# Reading an antibody interface on a MOSC domain protein

The target is a MOSC domain-containing protein from Eubacteriales, and the sequence used here may be just one domain of it.

Target sequence: MWIVQGISKKKDDVWKNHQEIFLQTSKDENISLITSKGYDSLTQDIIKGFCHFKFKANFVIKGIDLEKITINTLLTIGDAVIKITEIEKKCHQQCPAFTKNHSCTLGQQIFFGKVVQEGLVKKGAKVNI

The site spans strands and loops. The strands present the hydrophobic Leu74 and Val116, the polar Gln117 and the positive Lys83 and Lys114, while the loops carry the negative Asp79 and Glu118. The binder is an antibody Fv, made of a heavy and a light variable domain.

Starting design: VH: DVQLQESGPSLVKPSQTLSLTCSVTGDSIQSKHWSWIRKFPGNRLEYMGYVSASGYTKYNPSLKSRISITRDTSKNQYYLDLNSVTTEDTATYYCANGVLFYWGQGTLVTVSA VL: DIVLTQSPATLSVTPGNSVSLSCRASQSIDDNLHWYQQKSHESPRLLIKFANILDSGIPSRFSGSGSGTDFTLSINSVETEDFGMYFCQQFYSSNRTFGGGTKLEIK

Predicted starting complex, target first:
């Protein structure tokens, strides 16, 4: 079962956590999503790259099966629908997490979409394809 | 497979309320969004509105004073009520999923005295 | 409301020839346009989603192109089962709208 575990949105250049947000089709064109595994990696990896410092997720999704997610997948998230526009964030060649003795897989846990149907999304909401 | 089926009266008198049912099989209406659309004589299609997975509704502004979309999750059905109908509401009415990828068969409703 | 203008209203074609159907939006809608076919006494059938993505089970002779305001549905080598109505529909705004349709008929 796929569930919204966390919600964050940028306001006045500051990312804030929310219990719910209302997604709008004309305003929410670049939604960032990360798996629970990727979210843990953001905070718990010892060797940190650019993504660890720069990437912020609008949604943390628990239990999601990434094999079922492709570009143009329609993701029902709470009362909203998101079209997936990008899977897997590409790592920068000069990223500090790509050292000679370390490879970073965080980007494989990141995906992006845009809202195609507006709606309210609460923490704990179901996520479906 | 998700299937949608409209049901209701085929004839409604002016000034009455047009009431239709959409029965959904193959999915829970609580997991997705569900829409109503109508097709007028002359092939004009009009989006009427939707009910969301949580029961939130949004309507075409041209209908907002007359339309109500509701649901009964225990029957896996959602409904259209259109108040104060006139002959101009004669149309084929369709239910569909929220993104309009799957449509029911449609039901013709004639508004006539 | 976002107005979708389809042209031509009627298109006559001999089977085997190719055709293009136009849909123009009154404002930019990016790629948020879908194409439907509707034959007599049938429900609309999704053909193309998001301007250029062929829906599952739709023959490859159908294709879509365009973005912004100008969109085209193309049918290579029209077959007899292709005759009917074609509608475009936008998902850019929450108040979805449809084009007036193009009737594809035998010449």
């Amino acid at each position: 079962m796929w569930i919204v575990q966390g919600i964050s949105k940028k306001k006045d250049d500051v990312w804030k956590n929310h219990q719910e947000i209302f997604l709008q089709t004309s305003k929410d064109e670049n939604i960032s999503l990360i798996t629970s595994k990727g979210y843990d990696s953001l905070t718990q990896d010892i060797i940190k790259g650019f993504c660890h410092f720069k990437f912020k997720a609008n949604f943390v999704i628990k239990g999601i099966d990434l094999e079922k997610i492709t570009i143009n997948t329609l993701l029902t998230i709470g009362d909203a629908v998101i079209k997936i526009t990008e899977i897997e964030k590409k790592c920068h060649q000069q990223c500090p997490a790509f050292t000679k003795n370390h490879s970073c897989t965080l980007g494989q846990q990141i995906f992006f979409g845009k809202v195609v149907q507006e709606g309210l999304v609460k923490k704990g909401a179901k996520v479906n394809i | 497979d998700v299937q949608l089926q409209e049901s209701g009266p085929s004839l409604v008198k002016p000034s009455q309320t047009l009431s239709l049912t959409c029965s959904v099989t193959g999915d829970s209406i609580q997991s997705k969004h569900w829409s109503w659309i109508r097709k007028f004589p002359g092939n004009r299609l009009e989006y009427m509105g939707y009910v969301s997975a949580s029961g939130y509704t949004k309507y075409n502004p041209s209908l907002k004073s007359r339309i109500s979309i509701t649901r009964d999750t225990s029957k896996n059905q959602y409904y259209l009520d259109l108040n104060s109908v006139t002959t101009e509401d004669t149309a084929t009415y369709y239910c569909a999923n929220g993104v309009l990828f799957y449509w029911g068969q449609g039901t013709l409703v004639t508004v006539s005295a | 409301d976002i107005v979708l203008t389809q042209s031509p209203a009627t298109l006559s074609v001999t089977p085997g020839n190719s055709v293009s159907l136009s849909c123009r939006a009154s404002q930019s809608i990016d790629d948020n346009l879908h194409w439907y076919q509707q034959k007599s006494h049938e429900s609309p059938r999704l053909l193309i989603k998001f301007a250029n993505i062929l829906d599952s089970g739709i023959p490859s002779r159908f294709s879509g192109s365009g973005s912004g305001t100008d969109f085209t549905l193309s049918i290579n080598s029209v077959e007899t089962e292709d005759f009917g109505m074609y509608f475009c529909q936008q998902f850019y705004s929450s108040n979805r709208t449809f084009g007036g349709g193009t009737k594809l008929e035998i010449k």

Numbering runs sequentially along each chain, without a standard antibody scheme. Binder residues are labelled heavy or light, and all others belong to the target. Every structure and binding change here comes from a model's prediction, not from measurement. Each design is built on, and compared with, the best one so far, called the working design.

## Heavy G55L

Is heavy G55L, in CDR-H2, likely to hurt the interaction with the target?

Result: No, it is predicted to help.

Neither glycine nor leucine keeps a steady contact here, so the effect is probably indirect, perhaps because leucine restricts the loop's shape. Heavy His33 gains a hydrogen bond to Gln117, and heavy Tyr50 bonds to and rests against Glu118, although heavy Val99 leaves Leu74. This becomes the working design.

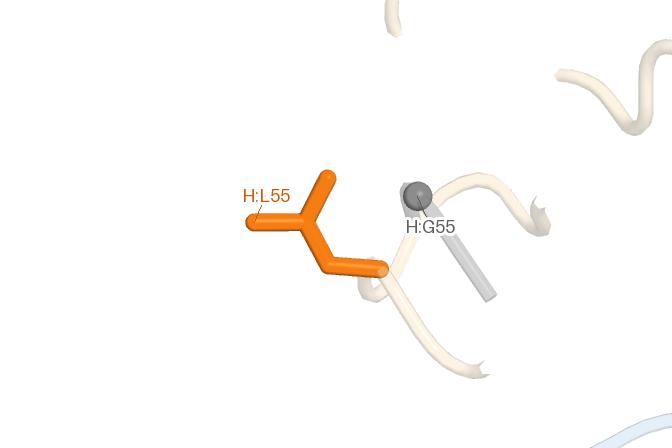
Heavy G55L, with the old side chain gray and the new one orange; target residues are blue in close-ups, but none is near enough to draw here. Each close-up shows one of several predicted models, with close polar atoms joined by dashes; only those that persist from model to model count as bonds in the text.

## Heavy K58N + light S93H

Would heavy K58N + light S93H be expected to bind more weakly than the working design, or more strongly?

Result: More weakly, most likely.

In CDR-H2, heavy Lys58 forms a salt bridge with Glu118, whereas the neutral asparagine offers only a hydrogen bond. In CDR-L3, light Ser93 grazes Thr25, and histidine adds only a faint touch on Ser26. The lost charge pair is a plausible cause, though neither substitution is tested alone. Both are dropped.

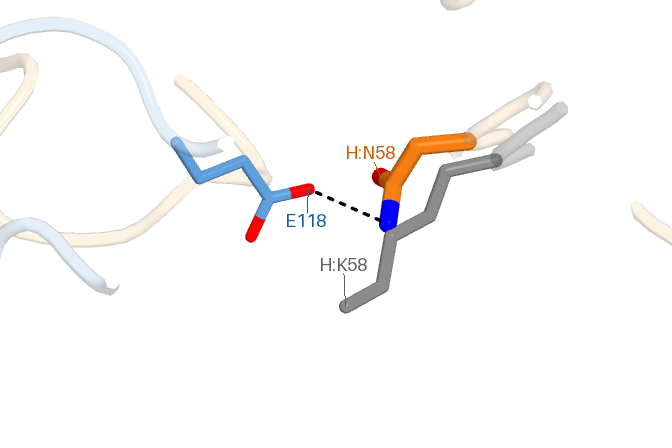
Heavy K58N beside the target's Glu118.

## Heavy S52A + G98A + V99P

Does heavy S52A + G98A + V99P strengthen the predicted hold on the target?

Result: No, predicted binding gets far weaker.

The model cannot place this design reliably, so its contacts are unknown. Beforehand, heavy Ser52 in CDR-H2 hydrogen-bonds to Asp79. In CDR-H3, heavy Gly98 brushes Gln117, while heavy Val99 lies against that residue and bonds to it through the backbone. Proline lacks a backbone NH, and alanine is less flexible than glycine, so CDR-H3 may be distorted. None of the three is kept.

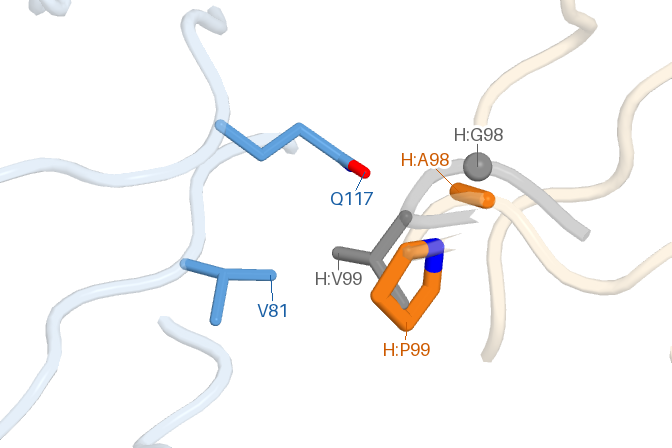
Heavy V99P and G98A with the target's Val81 and Gln117.

## Light I53L + F91G

Where does light I53L + F91G land relative to the working design?

Result: Above it in predicted binding.

Light position 53, in CDR-L2, leans on Asn72 with either side chain. In CDR-L3, light Phe91 packs against Val116 and makes a backbone hydrogen bond to Thr25, whereas glycine loses that bond and hardly reaches Val116.

The binder also shifts. Heavy Val99 meets Val81, heavy Leu100 meets Leu74, and light Asp30 forms a salt bridge with Lys114, while the contacts gained with heavy G55L disappear. Removing the ring may allow a better seating, but the credit belongs to the pair, and both are carried forward.

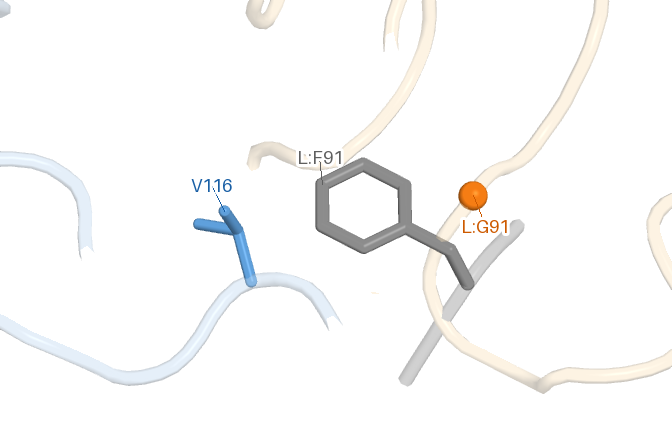
Light F91G next to the target's Val116.

## Light F50Y

What is the call on light F50Y: keep, cut or indifferent?

Result: Cut; predicted binding worsens.

Both rings sit in CDR-L2 against Leu74, Lys83 and Val116. Heavy His33 gains a hydrogen bond to Gln117 and the backbone of heavy Ala53 gains one to Asp79, but heavy Leu100 loses Leu74. Tyrosine's hydroxyl may be poorly suited to this largely hydrophobic patch, since burying a polar group without a partner is costly.

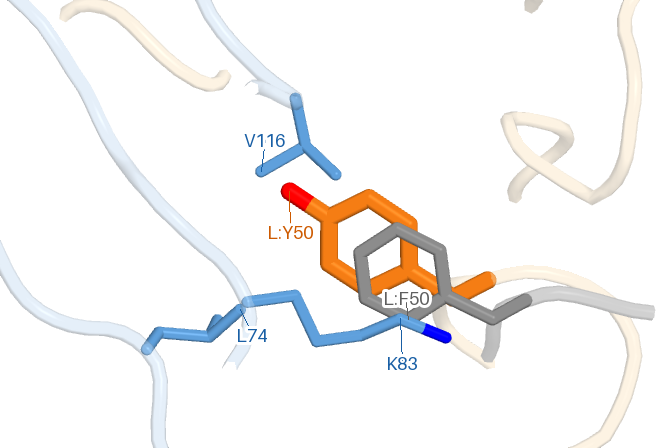
Light F50Y among the target's Leu74, Lys83 and Val116.

## Heavy S52A

Would you expect heavy S52A to loosen the binder's hold?

Result: No, the predicted hold is about the same.

Serine both hydrogen-bonds to Asp79 and packs against it, while alanine keeps just the packing. The bond seems dispensable, perhaps because heavy His33 and heavy Ser54 also engage Asp79. This points toward the CDR-H3 substitutions as the trouble in heavy S52A + G98A + V99P. The working design keeps serine.

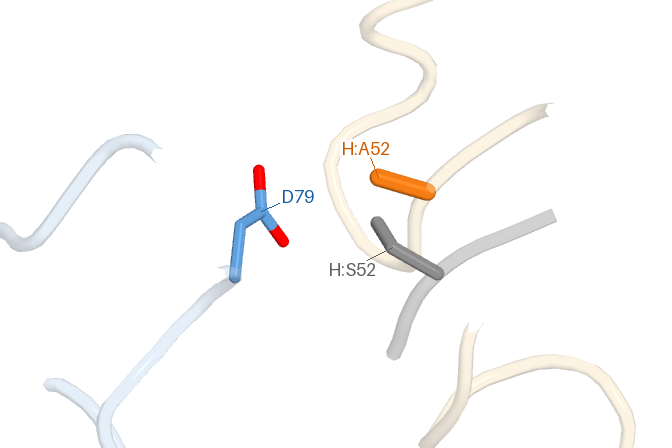
Heavy S52A beside the target's Asp79.

## Heavy K32L

Is heavy K32L, in CDR-H1, likely to harm the interaction?

Result: No, the predicted interaction stays roughly level.

Lysine only skims Ile129, whereas leucine settles against Thr76. Heavy His33 and heavy Tyr50 gain hydrogen bonds to Glu118, and heavy Tyr56 reaches Phe22. In exchange, packing is lost between heavy His33 and Asp79 and between heavy Leu100 and Leu74, as is the bond from light Ser94 to Glu118. These changes appear to cancel, and lysine stays.

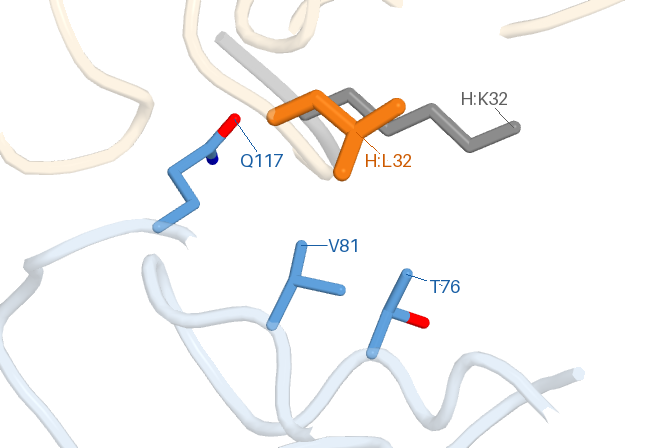
Heavy K32L with the target's Thr76, Val81 and Gln117, the old binder laid onto the new pose.

## Heavy S54L + light G91L

Would heavy S54L + light G91L be predicted to bind more weakly or more strongly?

Result: Far more weakly, most likely.

In CDR-H2, heavy Ser54 hydrogen-bonds to Asp79 through both side chain and backbone. Leucine replaces those bonds with packing on Asp79, Leu120 and Lys122. Light Leu91 is larger than glycine, yet only brushes Thr25 and Val116. Some heavy-chain hydrogen bonds appear elsewhere, but light Ser94 loses Glu118 and heavy Leu100 loses Leu74. Hydrophobic bulk beside a carboxylate may be costly, as may refilling light position 91. Both substitutions are discarded.

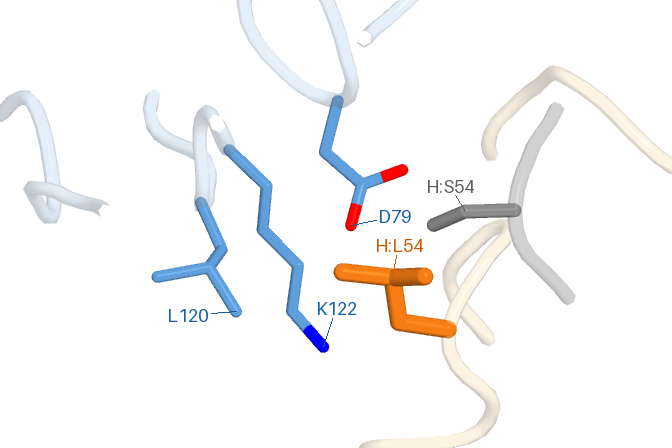
Heavy S54L with the target's Asp79, Leu120 and Lys122.

## Heavy S52R + A53V + light F50Y

Does heavy S52R + A53V + light F50Y strengthen the modelled grip?

Result: No, it is predicted to be far weaker.

No dependable placement emerges. In the working design, heavy Ser52 bonds to Asp79, heavy Ala53 lightly touches Gly78 and Asp79, and light Phe50 covers Leu74, Lys83 and Val116. Arginine could pair with aspartate in principle, but it may be too long for this spot, especially with valine next door. Light F50Y is already unfavorable alone, so the blame cannot be divided. All three are dropped.

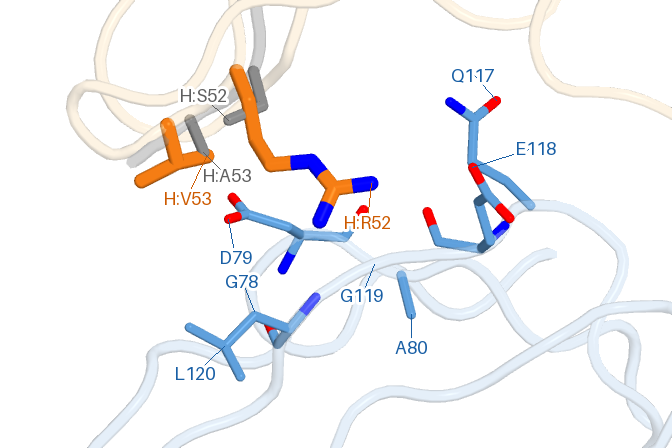
Heavy S52R and A53V near the target's Gly78, Asp79, Gln117 and Glu118, with the variant laid onto the earlier design's pose.

## Heavy Y50H + light L53I

Where does heavy Y50H + light L53I fall relative to the working design?

Result: Below it in predicted binding.

Heavy Tyr50, in CDR-H2, grazes Gln117 and Glu118, while the shorter histidine reaches only Gln117. Light position 53 returns to isoleucine and still contacts Asn72. Such small contact changes do not explain the decline, and neither substitution is kept.

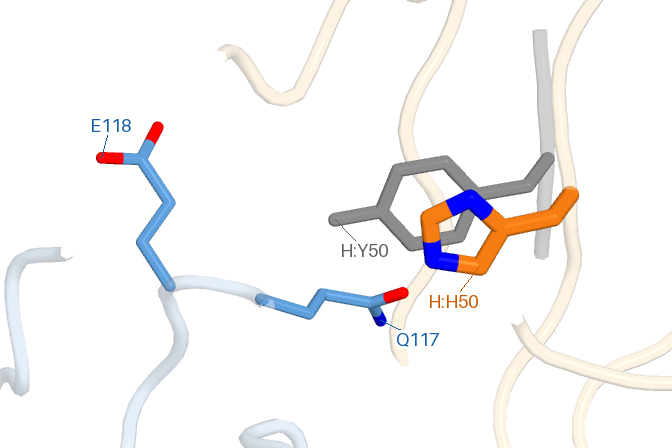
Heavy Y50H near the target's Gln117 and Glu118.

## Heavy V99L

Should heavy V99L be kept or cut, or does it not matter?

Result: Keep; predicted binding improves.

Both side chains pack on Val81 and Gln117, but the longer leucine may fill the space under CDR-H3 better. Heavy Tyr50 gains a hydrogen bond to Glu118, the backbone of heavy Ala53 gains one to Asp79, and heavy Tyr56 meets Phe22. Heavy Leu100 leaves Leu74, and light Ser94 leaves Glu118. This becomes the working design.

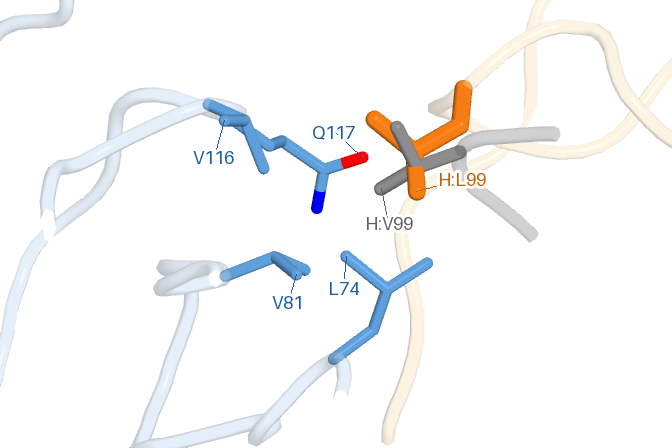
Heavy V99L among the target's Leu74, Val81, Val116 and Gln117.

## Heavy S54G

Would you expect heavy S54G to loosen the hold?

Result: No, the predicted hold is essentially unchanged.

Glycine gives up serine's hydrogen bonds to Asp79, and the bonds from heavy Ser52 and heavy Ala53 go too. They may be worth little because water can replace them. That suggests added bulk, at either position, matters more than lost bonds in heavy S54L + light G91L. Serine is retained.

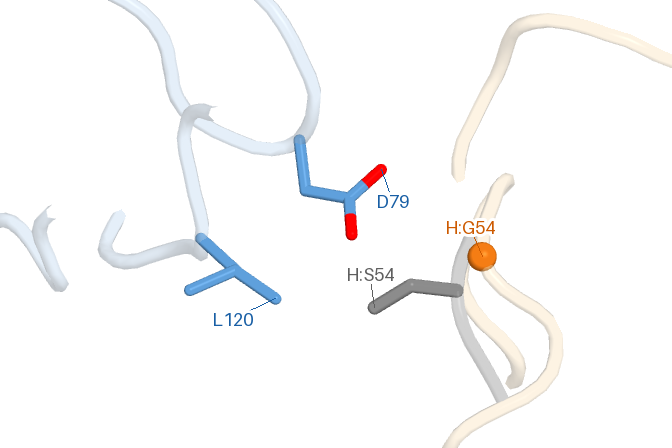
Heavy S54G with the target's Asp79 and Leu120.

## Heavy S52A with heavy Leu99 in place

Is heavy S52A likely to hurt the interaction in this background?

Result: No, it probably stays about the same.

Alanine rests against Asp79 in place of serine's hydrogen bond, and heavy Ala53 loses its backbone bond to that residue. Small size again seems to count for more than the hydroxyl. The working design is unchanged.

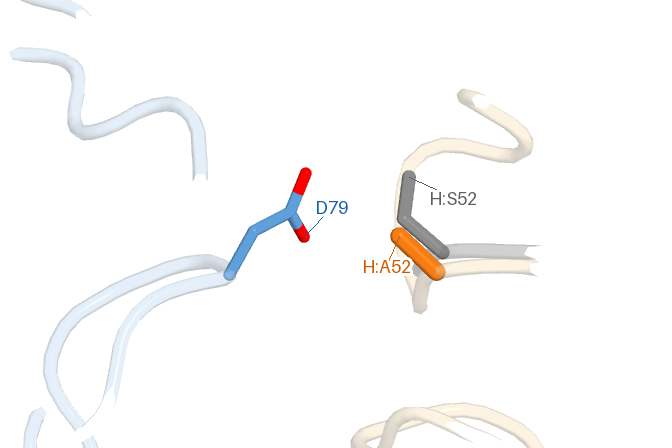
Heavy S52A against the target's Asp79.

## Heavy A53P + K58R + light R96K

Would heavy A53P + K58R + light R96K be expected to bind more weakly or more strongly?

Result: More strongly, most likely.

Heavy Pro53 trades alanine's backbone bond to Asp79 for packing, and may stiffen CDR-H2. Heavy Arg58 preserves the salt bridge with Glu118. In CDR-L3, light Arg96 only skims Val116 and Gln117, whereas lysine hydrogen-bonds to Gln117.

Heavy Tyr50 moves its bond from Glu118 to Gln117, heavy Ser31 meets Asn128, and heavy Lys32 bonds to the backbone of Ile129. Heavy Tyr56 leaves Phe22, and heavy Leu99 leaves Gln117. No one substitution can be credited, and all three are kept.

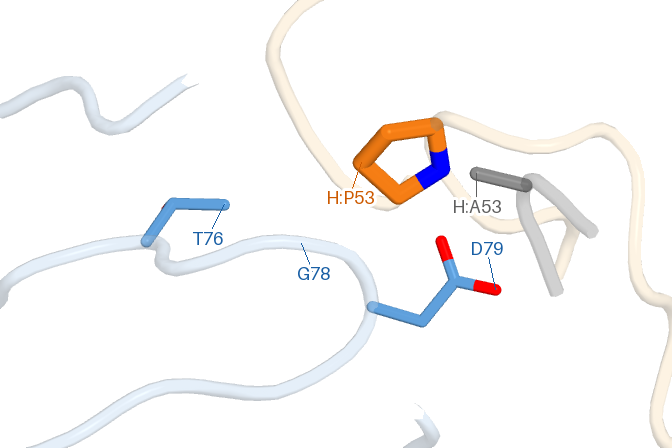
Heavy A53P with the target's Thr76, Gly78 and Asp79.

## What this target wants

The best design overall carries heavy A53P + G55L + K58R + V99L and light I53L + F91G + R96K. Its interface is modelled with confidence, and it is predicted to bind far better than the starting design.

Final design: VH: DVQLQESGPSLVKPSQTLSLTCSVTGDSIQSKHWSWIRKFPGNRLEYMGYVSPSLYTRYNPSLKSRISITRDTSKNQYYLDLNSVTTEDTATYYCANGLLFYWGQGTLVTVSA VL: DIVLTQSPATLSVTPGNSVSLSCRASQSIDDNLHWYQQKSHESPRLLIKFANLLDSGIPSRFSGSGSGTDFTLSINSVETEDFGMYFCQQGYSSNKTFGGGTKLEIK

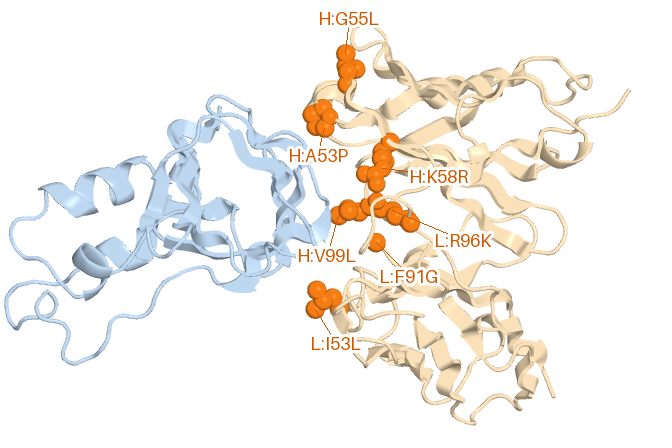
The whole final complex, with the target pale blue, the binder pale orange and side chains that differ from the start as orange spheres.

The predictions favor a hydrophobic center, with heavy Leu99, heavy Phe101 and light Phe50 on Leu74, and light Phe50 also covering Lys83 and Val116. Complementary charges surround it: a positive heavy position 58 faces Glu118, light Asp31 pairs with Lys83 and Lys114, and light Asp30 with Lys114. Heavy Tyr50 and light Lys96 supply hydrogen bonds to Gln117.

At Asp79, heavy His33 bonds to the backbone, and compact residues suit heavy positions 52 to 54, where either serine's hydroxyl can be spared. Leucine is favored at heavy position 55 despite making no steady contact, as is light Gly91 together with light Leu53.

The predictions argue against tyrosine at light position 50. Less certainly, because these appear only in combinations, they also discourage bulky residues at heavy 52 and 54 or light 91, alanine and proline at heavy 98 and 99, histidine at heavy 50, and loss of the charge at heavy 58.